Interviewer: The target is DNA-directed RNA polymerase subunit h, from unclassified viruses.

Target sequence: MNDYEPGLVYNNLVKMMNYRGVKLNSEPFDSDALVQKLNHYEFATIVGTRDKSDPRGAATVIAVLIAPKSKYANTSGNFKKLLSNLPKVRDDQNLDVIFVSEMPLTIHIKKLMIVHRLKNPKVMLEDHSYEMFLIEKPKHASVPLHIIATDKEINDFCNKYKKNKNDFGKILQSDVQAVWLGLRPGMCVKIIRISENAGNAIAYRICIKG

Starting minibinder sequence: MSKEEIKKEIAKKYEKKLKEEGAKYGVREVDLKYEDNEFKLKIKGKLKNPPEAQDSLFKIFQEYFRELRKVD

Designer: All the structures and binding outcomes here are computed predictions, not measurements.

Interviewer: Take Lys44 to Arg, on the binder's second strand. Is that a stronger or weaker binder than the starting design?

Designer: A stronger one, by prediction, so it becomes the current lead. Both side chains only graze the target's Ile194, Ser195, Glu196 and Ala198. Elsewhere, binder Arg69 gains packing against target Pro55, while binder Leu41 loses a backbone hydrogen bond. These contacts don't clearly explain the gain.

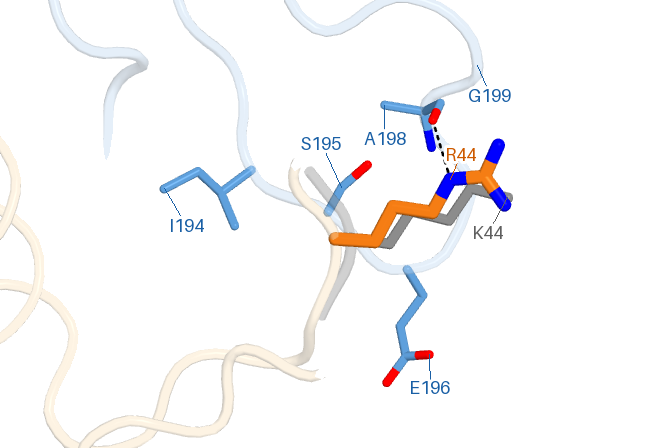
Lys44 to Arg near target Ile194, Ser195, Glu196 and Ala198, with the old side chain gray, the new one orange and target residues blue. In every panel, a dashed line is a polar contact in that particular model; the text follows the consensus of the predictions, so the two can differ.

Interviewer: How would Val27 to Ile, Phe39 to Ile and Phe61 to Gly change the interaction?

Designer: They are predicted to weaken it greatly, leaving no reliable pose. Loop residue Val27 has no steady contact, but in the lead, Phe39 on the second strand rests against target Lys190 and Ile202, and Phe61 on the second helix covers target Leu145, Ile147 and Ile192. Losing both rings probably removes too much nonpolar surface.

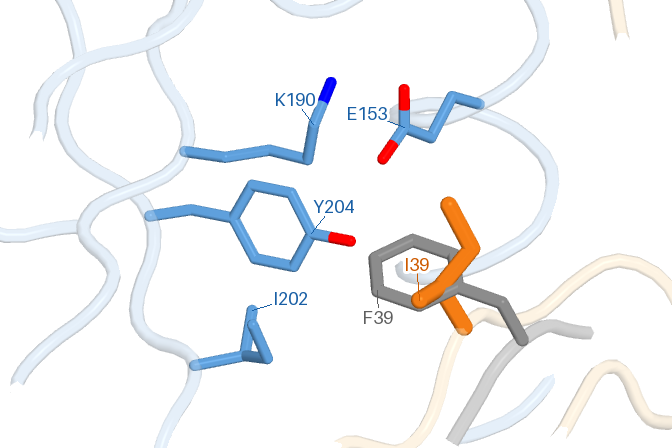
Phe39 to Ile, overlaid on the earlier pose, with target Lys190 and Ile202.

Interviewer: Are Asn37 to Thr, Arg44 to Glu and Arg69 to Tyr tolerated without loss of affinity?

Designer: No, predicted affinity falls. Loop residue Thr37 now packs against target Asp156, and Glu44 against target Ala198. On the second helix, Tyr69 keeps target Thr150, loses Pro55, and hydrogen-bonds to Glu153, Lys190 and the Ile148 backbone. Despite those additions, the variant trails. An acid near target Glu196 may be unfavorable, but that change isn't isolated.

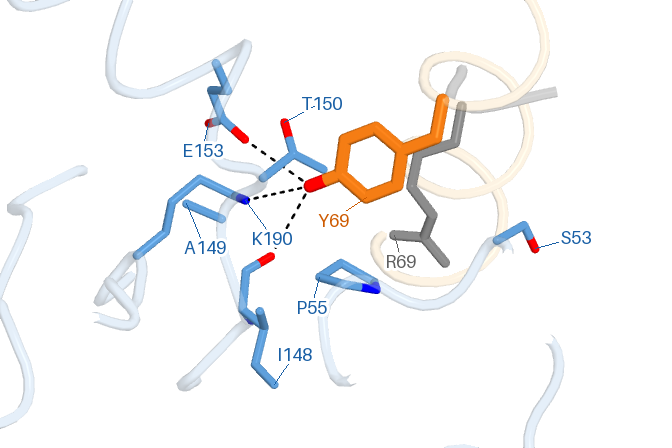
Arg69 to Tyr, with target Pro55, Ile148, Thr150, Glu153 and Lys190.

Interviewer: With Glu15 to Asn and Gln54 to His, is it stronger or weaker than the current lead?

Designer: Much stronger in the prediction, and both changes carry forward. Position 15, on the first helix, has no steady target contact either way. On the second helix, Gln54 packs against target Leu145, whereas His54 also reaches Pro138. A flat ring may suit that nonpolar surface, though the two changes share the credit.

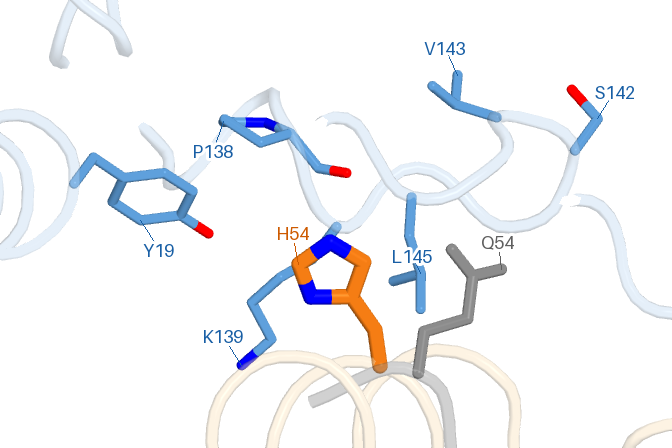
Gln54 to His, with target Pro138, Lys139, Val143 and Leu145.

Interviewer: What would Phe39 to Ile, Leu41 to Gln and Phe65 to Gln do?

Designer: They would sharply weaken predicted binding, and no dependable pose emerges. In the lead, Leu41 on the second strand lies against target Ala201 and Ile202, and Phe65 on the second helix against target Ile147 and Lys190. Polar amides probably cover these surfaces poorly, and the Phe39 ring is gone too.

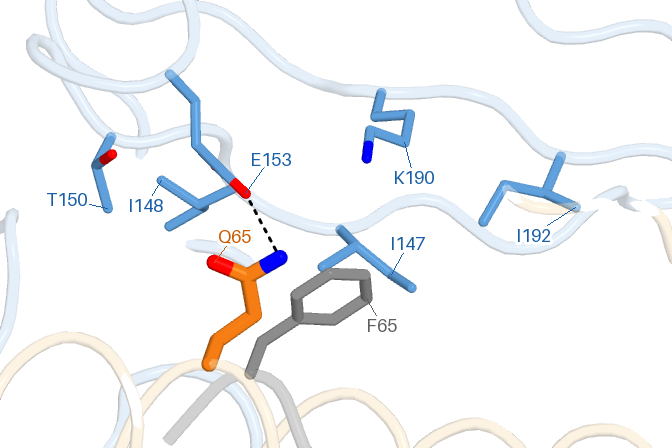
Phe65 to Gln, with target Ile147, Lys190 and Ile192.

Interviewer: Does affinity hold with Lys17 to Ile, Pro51 to Gln and Asp55 to Glu?

Designer: Yes, predicted affinity even improves, making this the current lead. Position 17, on the first helix, stays off the interface. On the second helix, Gln51 packs against target Lys139 as proline does. Glu55 keeps the salt bridge to Lys139 without aspartate's closeness to target Glu136, which may ease repulsion. Binder Phe58 also gains target Leu181, and binder Arg69 gains a salt bridge to target Glu153. No single change can be credited.

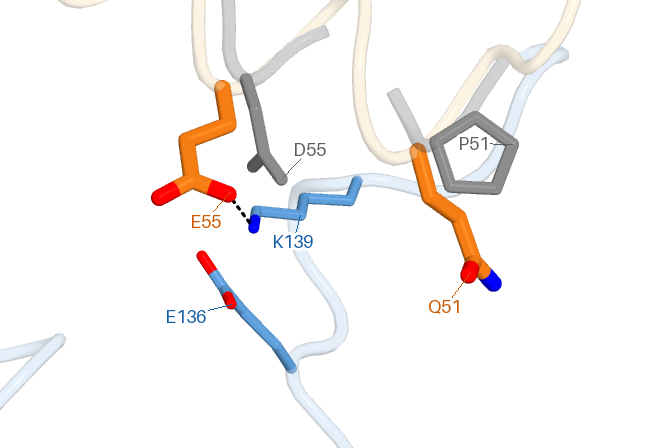
Asp55 to Glu and Pro51 to Gln, with target Glu136 and Lys139.

Interviewer: Which better describes Glu35 to Asp: stronger or weaker?

Designer: Weaker, as modelled. Neither acid at this first-strand position touches the target steadily. Binder Phe58 loses target Leu181, but salt bridges appear elsewhere, so the contacts leave the decline unexplained.

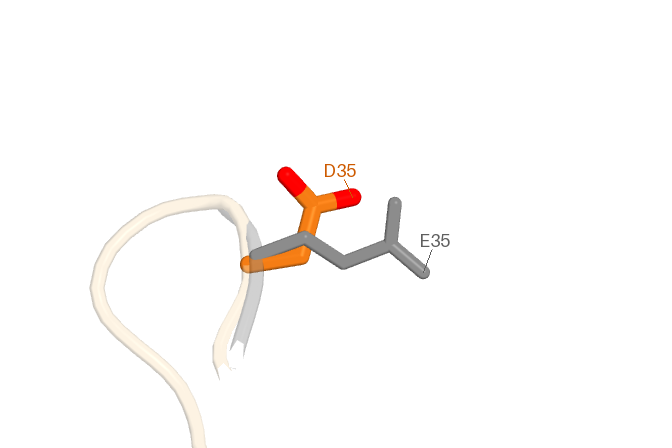
Glu35 to Asp, with no target residue close enough to draw.

Interviewer: How would Glu35 to Tyr with Leu47 to Lys affect the interaction?

Designer: The prediction is a large weakening. Tyr35 gains a hydrogen bond to target Lys160 involving the backbone. However, loop residue Leu47 packs against target Ile194, which lysine hardly reaches, and binder Phe58 loses target Ile147 and Leu181. The lost hydrophobic packing plausibly outweighs the new bond.

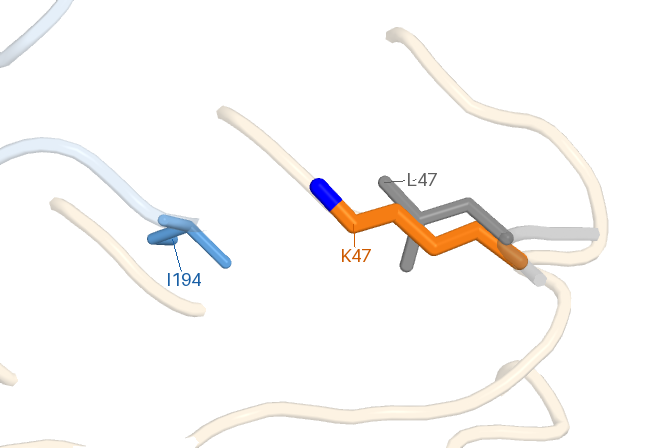
Leu47 to Lys beside target Ile194, with the old binder overlaid on the new pose.

Interviewer: Are Phe39 to Val and Phe65 to Gln tolerated together?

Designer: No, computed affinity drops. Val39 keeps target Ile202 and Gln65 keeps target Ile147, but both lose Lys190. The rings may be needed to reach the nonpolar stem of that target lysine.

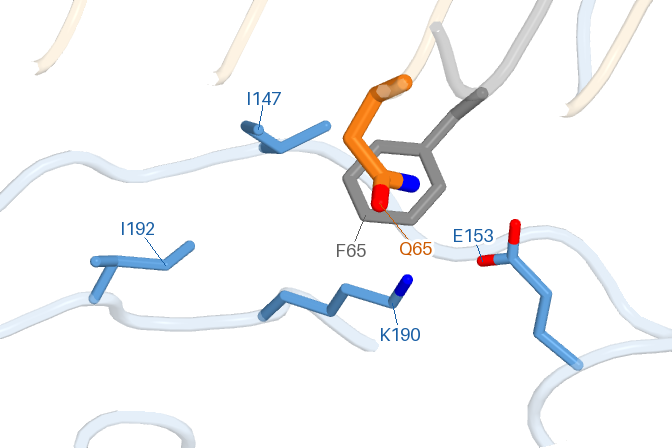
Phe65 to Gln, with target Ile147, Glu153, Lys190 and Ile192.

Interviewer: Does Leu41 to Asp alone give a stronger or weaker binder?

Designer: A far weaker one, by prediction. Leucine packs against target Ile192 and Ile202. Aspartate loses Ile192, though its backbone hydrogen-bonds to target Ala201. Binder Glu38 also loses its salt bridge to target Lys160 and hydrogen bond to Tyr161. Placing a charge against isoleucines probably costs hydration with little in return.

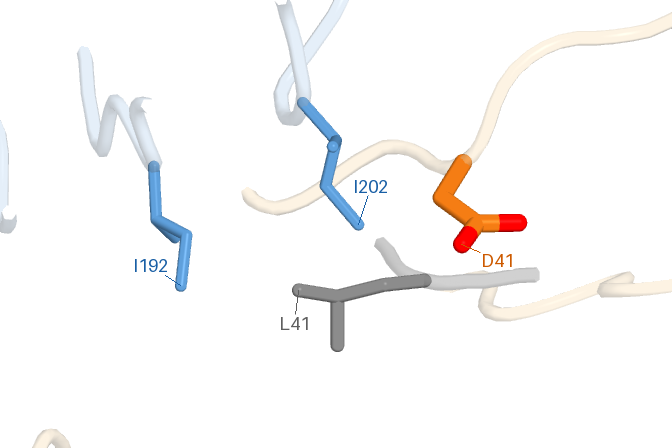
Leu41 to Asp, with target Ile192 and Ile202.

Interviewer: What would Ile43 to Leu, Gln51 to Met and Phe61 to Met do?

Designer: They would weaken modelled binding considerably. Leu43, on the second strand, keeps target Ile194 and adds a backbone hydrogen bond to Gly199. Met51 only brushes target Lys139, and Met61 keeps target Ile147 and Ile192 but loses Leu145. All are hydrophobic, so shape may matter too, though I can't single out one change.

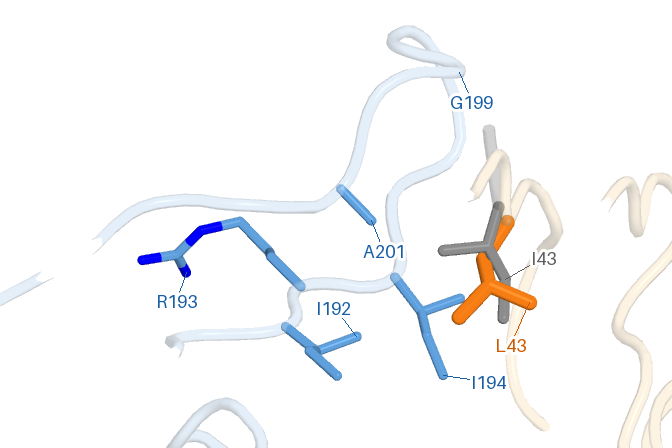
Ile43 to Leu, with target Ile192, Ile194 and Gly199.

Interviewer: Is Arg44 to Ile tolerated?

Designer: Yes, with predicted affinity about unchanged, so the lead keeps arginine. Arg44 now packs against target Asn197 and Ala198, while isoleucine meets Glu196 and Ala198. A positive charge seems unnecessary here.

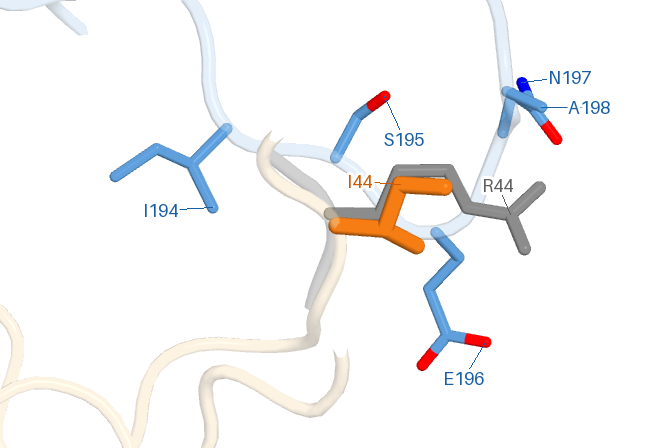
Arg44 to Ile, with target Glu196, Asn197 and Ala198.

Interviewer: Is the variant with Leu41 to Val, Gln51 to Pro and Phe58 to His stronger or weaker?

Designer: Neither; it is expected to bind about equally, and the lead stands. Val41 keeps target Ile202 but loses Ile192, and Pro51 still meets target Lys139. On the second helix, His58 retains target Tyr19 and Ile147, trading Leu181 for a hydrogen bond to the His146 backbone. Gains and losses may cancel.

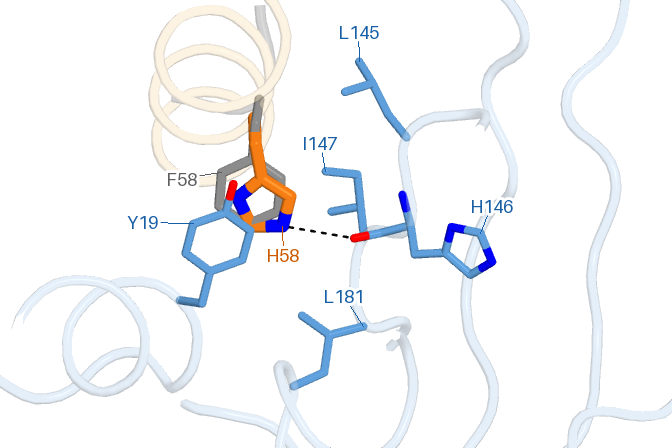
Phe58 to His, with target Tyr19, His146, Ile147 and Leu181.

Interviewer: How would Glu38 to Arg and Ile43 to His change things?

Designer: Predicted binding weakens greatly, and the pose shifts. Arg38, on the second strand, gives up glutamate's bonds to target Lys160 and Tyr161 and lies against Asn200. His43 leaves target Ile194 for Glu196. Reversing a charge beside a lysine and removing a hydrophobic contact could each unseat the strand.

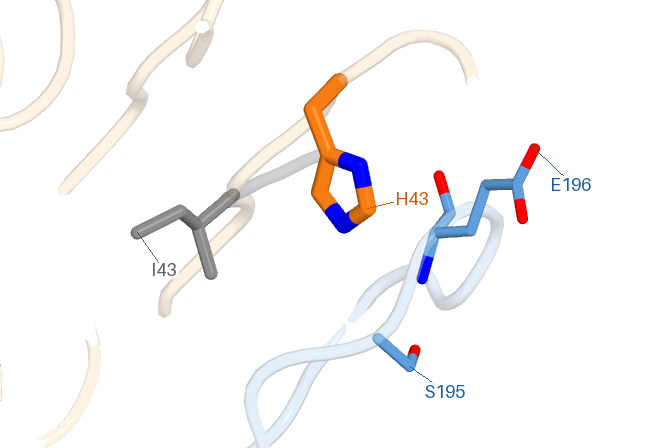
Ile43 to His near target Ser195 and Glu196, with the old binder overlaid on the new pose.

Interviewer: Is affinity preserved with Phe39 to Leu and Arg44 to Thr?

Designer: No, it declines in the prediction. Leu39 holds target Ile202 but loses Lys190, and Thr44 only skims target Asn197 and Ala198, where arginine packs. Either loss could contribute.

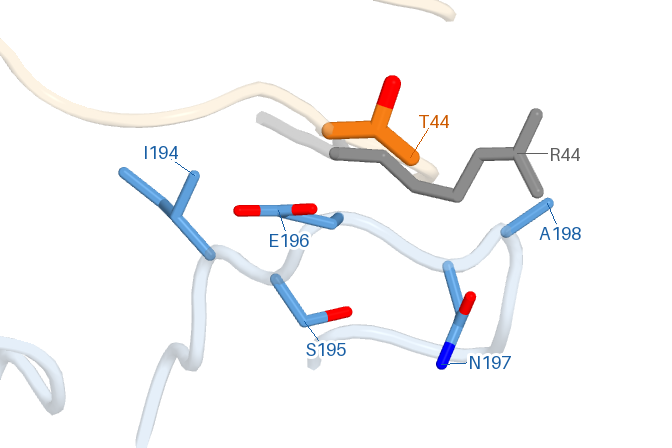
Arg44 to Thr, with target Glu196, Asn197 and Ala198.

Interviewer: And Phe39 to Leu by itself: stronger or weaker?

Designer: Weaker, as computed, so this change suffices for a loss. Leucine again misses target Lys190, and binder Arg69 loses its bonds to target Ile148 and Glu153. As with valine, a smaller nonpolar side chain seems unable to span what the ring does.

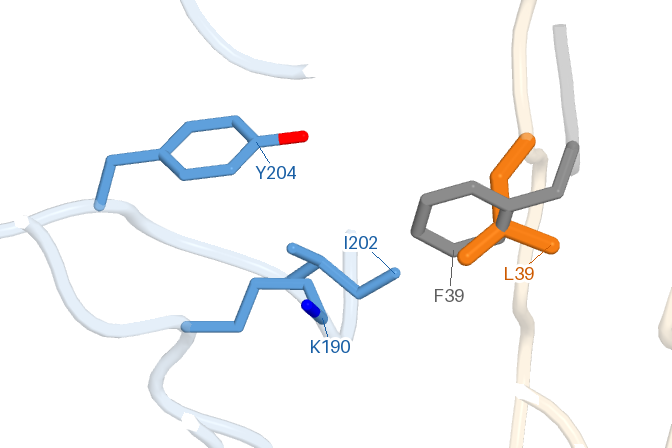
Phe39 to Leu, with target Lys190, Ile202 and Tyr204.

Interviewer: How would Ile43 to Ser affect the interaction?

Designer: It would greatly weaken predicted binding. Isoleucine packs against target Ile194, which small, polar serine scarcely touches. Neighboring binder residues Glu38, Phe39 and Arg44 each lose some packing too, suggesting that Ile43 helps seat the strand.

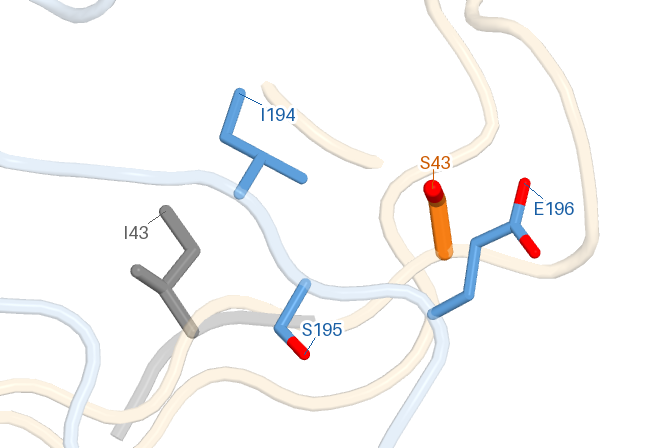
Ile43 to Ser near target Ile194, Ser195 and Glu196, with the old binder overlaid on the new pose.

Interviewer: Which design comes out best overall?

Designer: The one combining Glu15 to Asn, Lys17 to Ile, Lys44 to Arg, Pro51 to Gln, Gln54 to His and Asp55 to Glu. It is predicted to bind far better than the start, with a confidently modelled interface.

Final sequence: MSKEEIKKEIAKKYNKILKEEGAKYGVREVDLKYEDNEFKLKIRGKLKNPQEAHESLFKIFQEYFRELRKVD

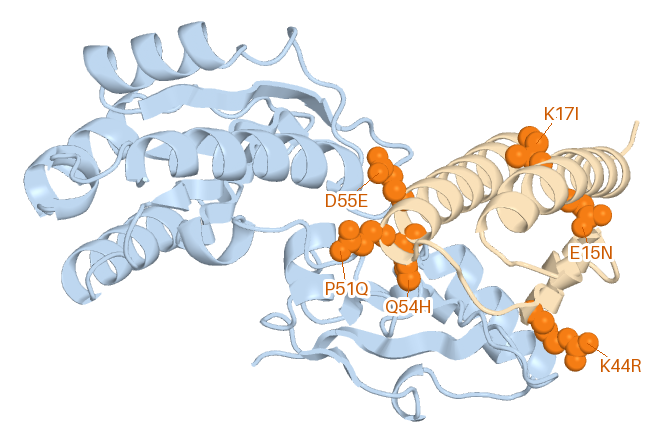
The whole final complex, with the target pale blue, the binder pale orange and side chains that differ from the start as orange spheres.

Interviewer: What does this target want from a binder?

Designer: The predictions favor a strand and helix that cover the target's Leu145, Ile147, Ile192, Ile194 and Ile202. On the binder's strand, that means phenylalanine at 39 and branched hydrophobic residues at 41 and 43, with the Gly45 backbone bonding to the target's loop. Binder Leu47 and the helix phenylalanines at 61 and 65 look worth keeping, though they are only changed in combinations.

Around that core, they favor binder Glu38 facing target Lys160 and Tyr161, Glu55 facing target Lys139, His54 against target Leu145, and Arg69 reaching target Glu153. Binder position 44 accepts arginine or isoleucine, and 51 and 58 show some latitude.

Avoid an acid at binder position 41, a small polar residue at 43 and a smaller side chain at 39. In these predictions, extra hydrogen bonds often fail to make up for lost hydrophobic packing.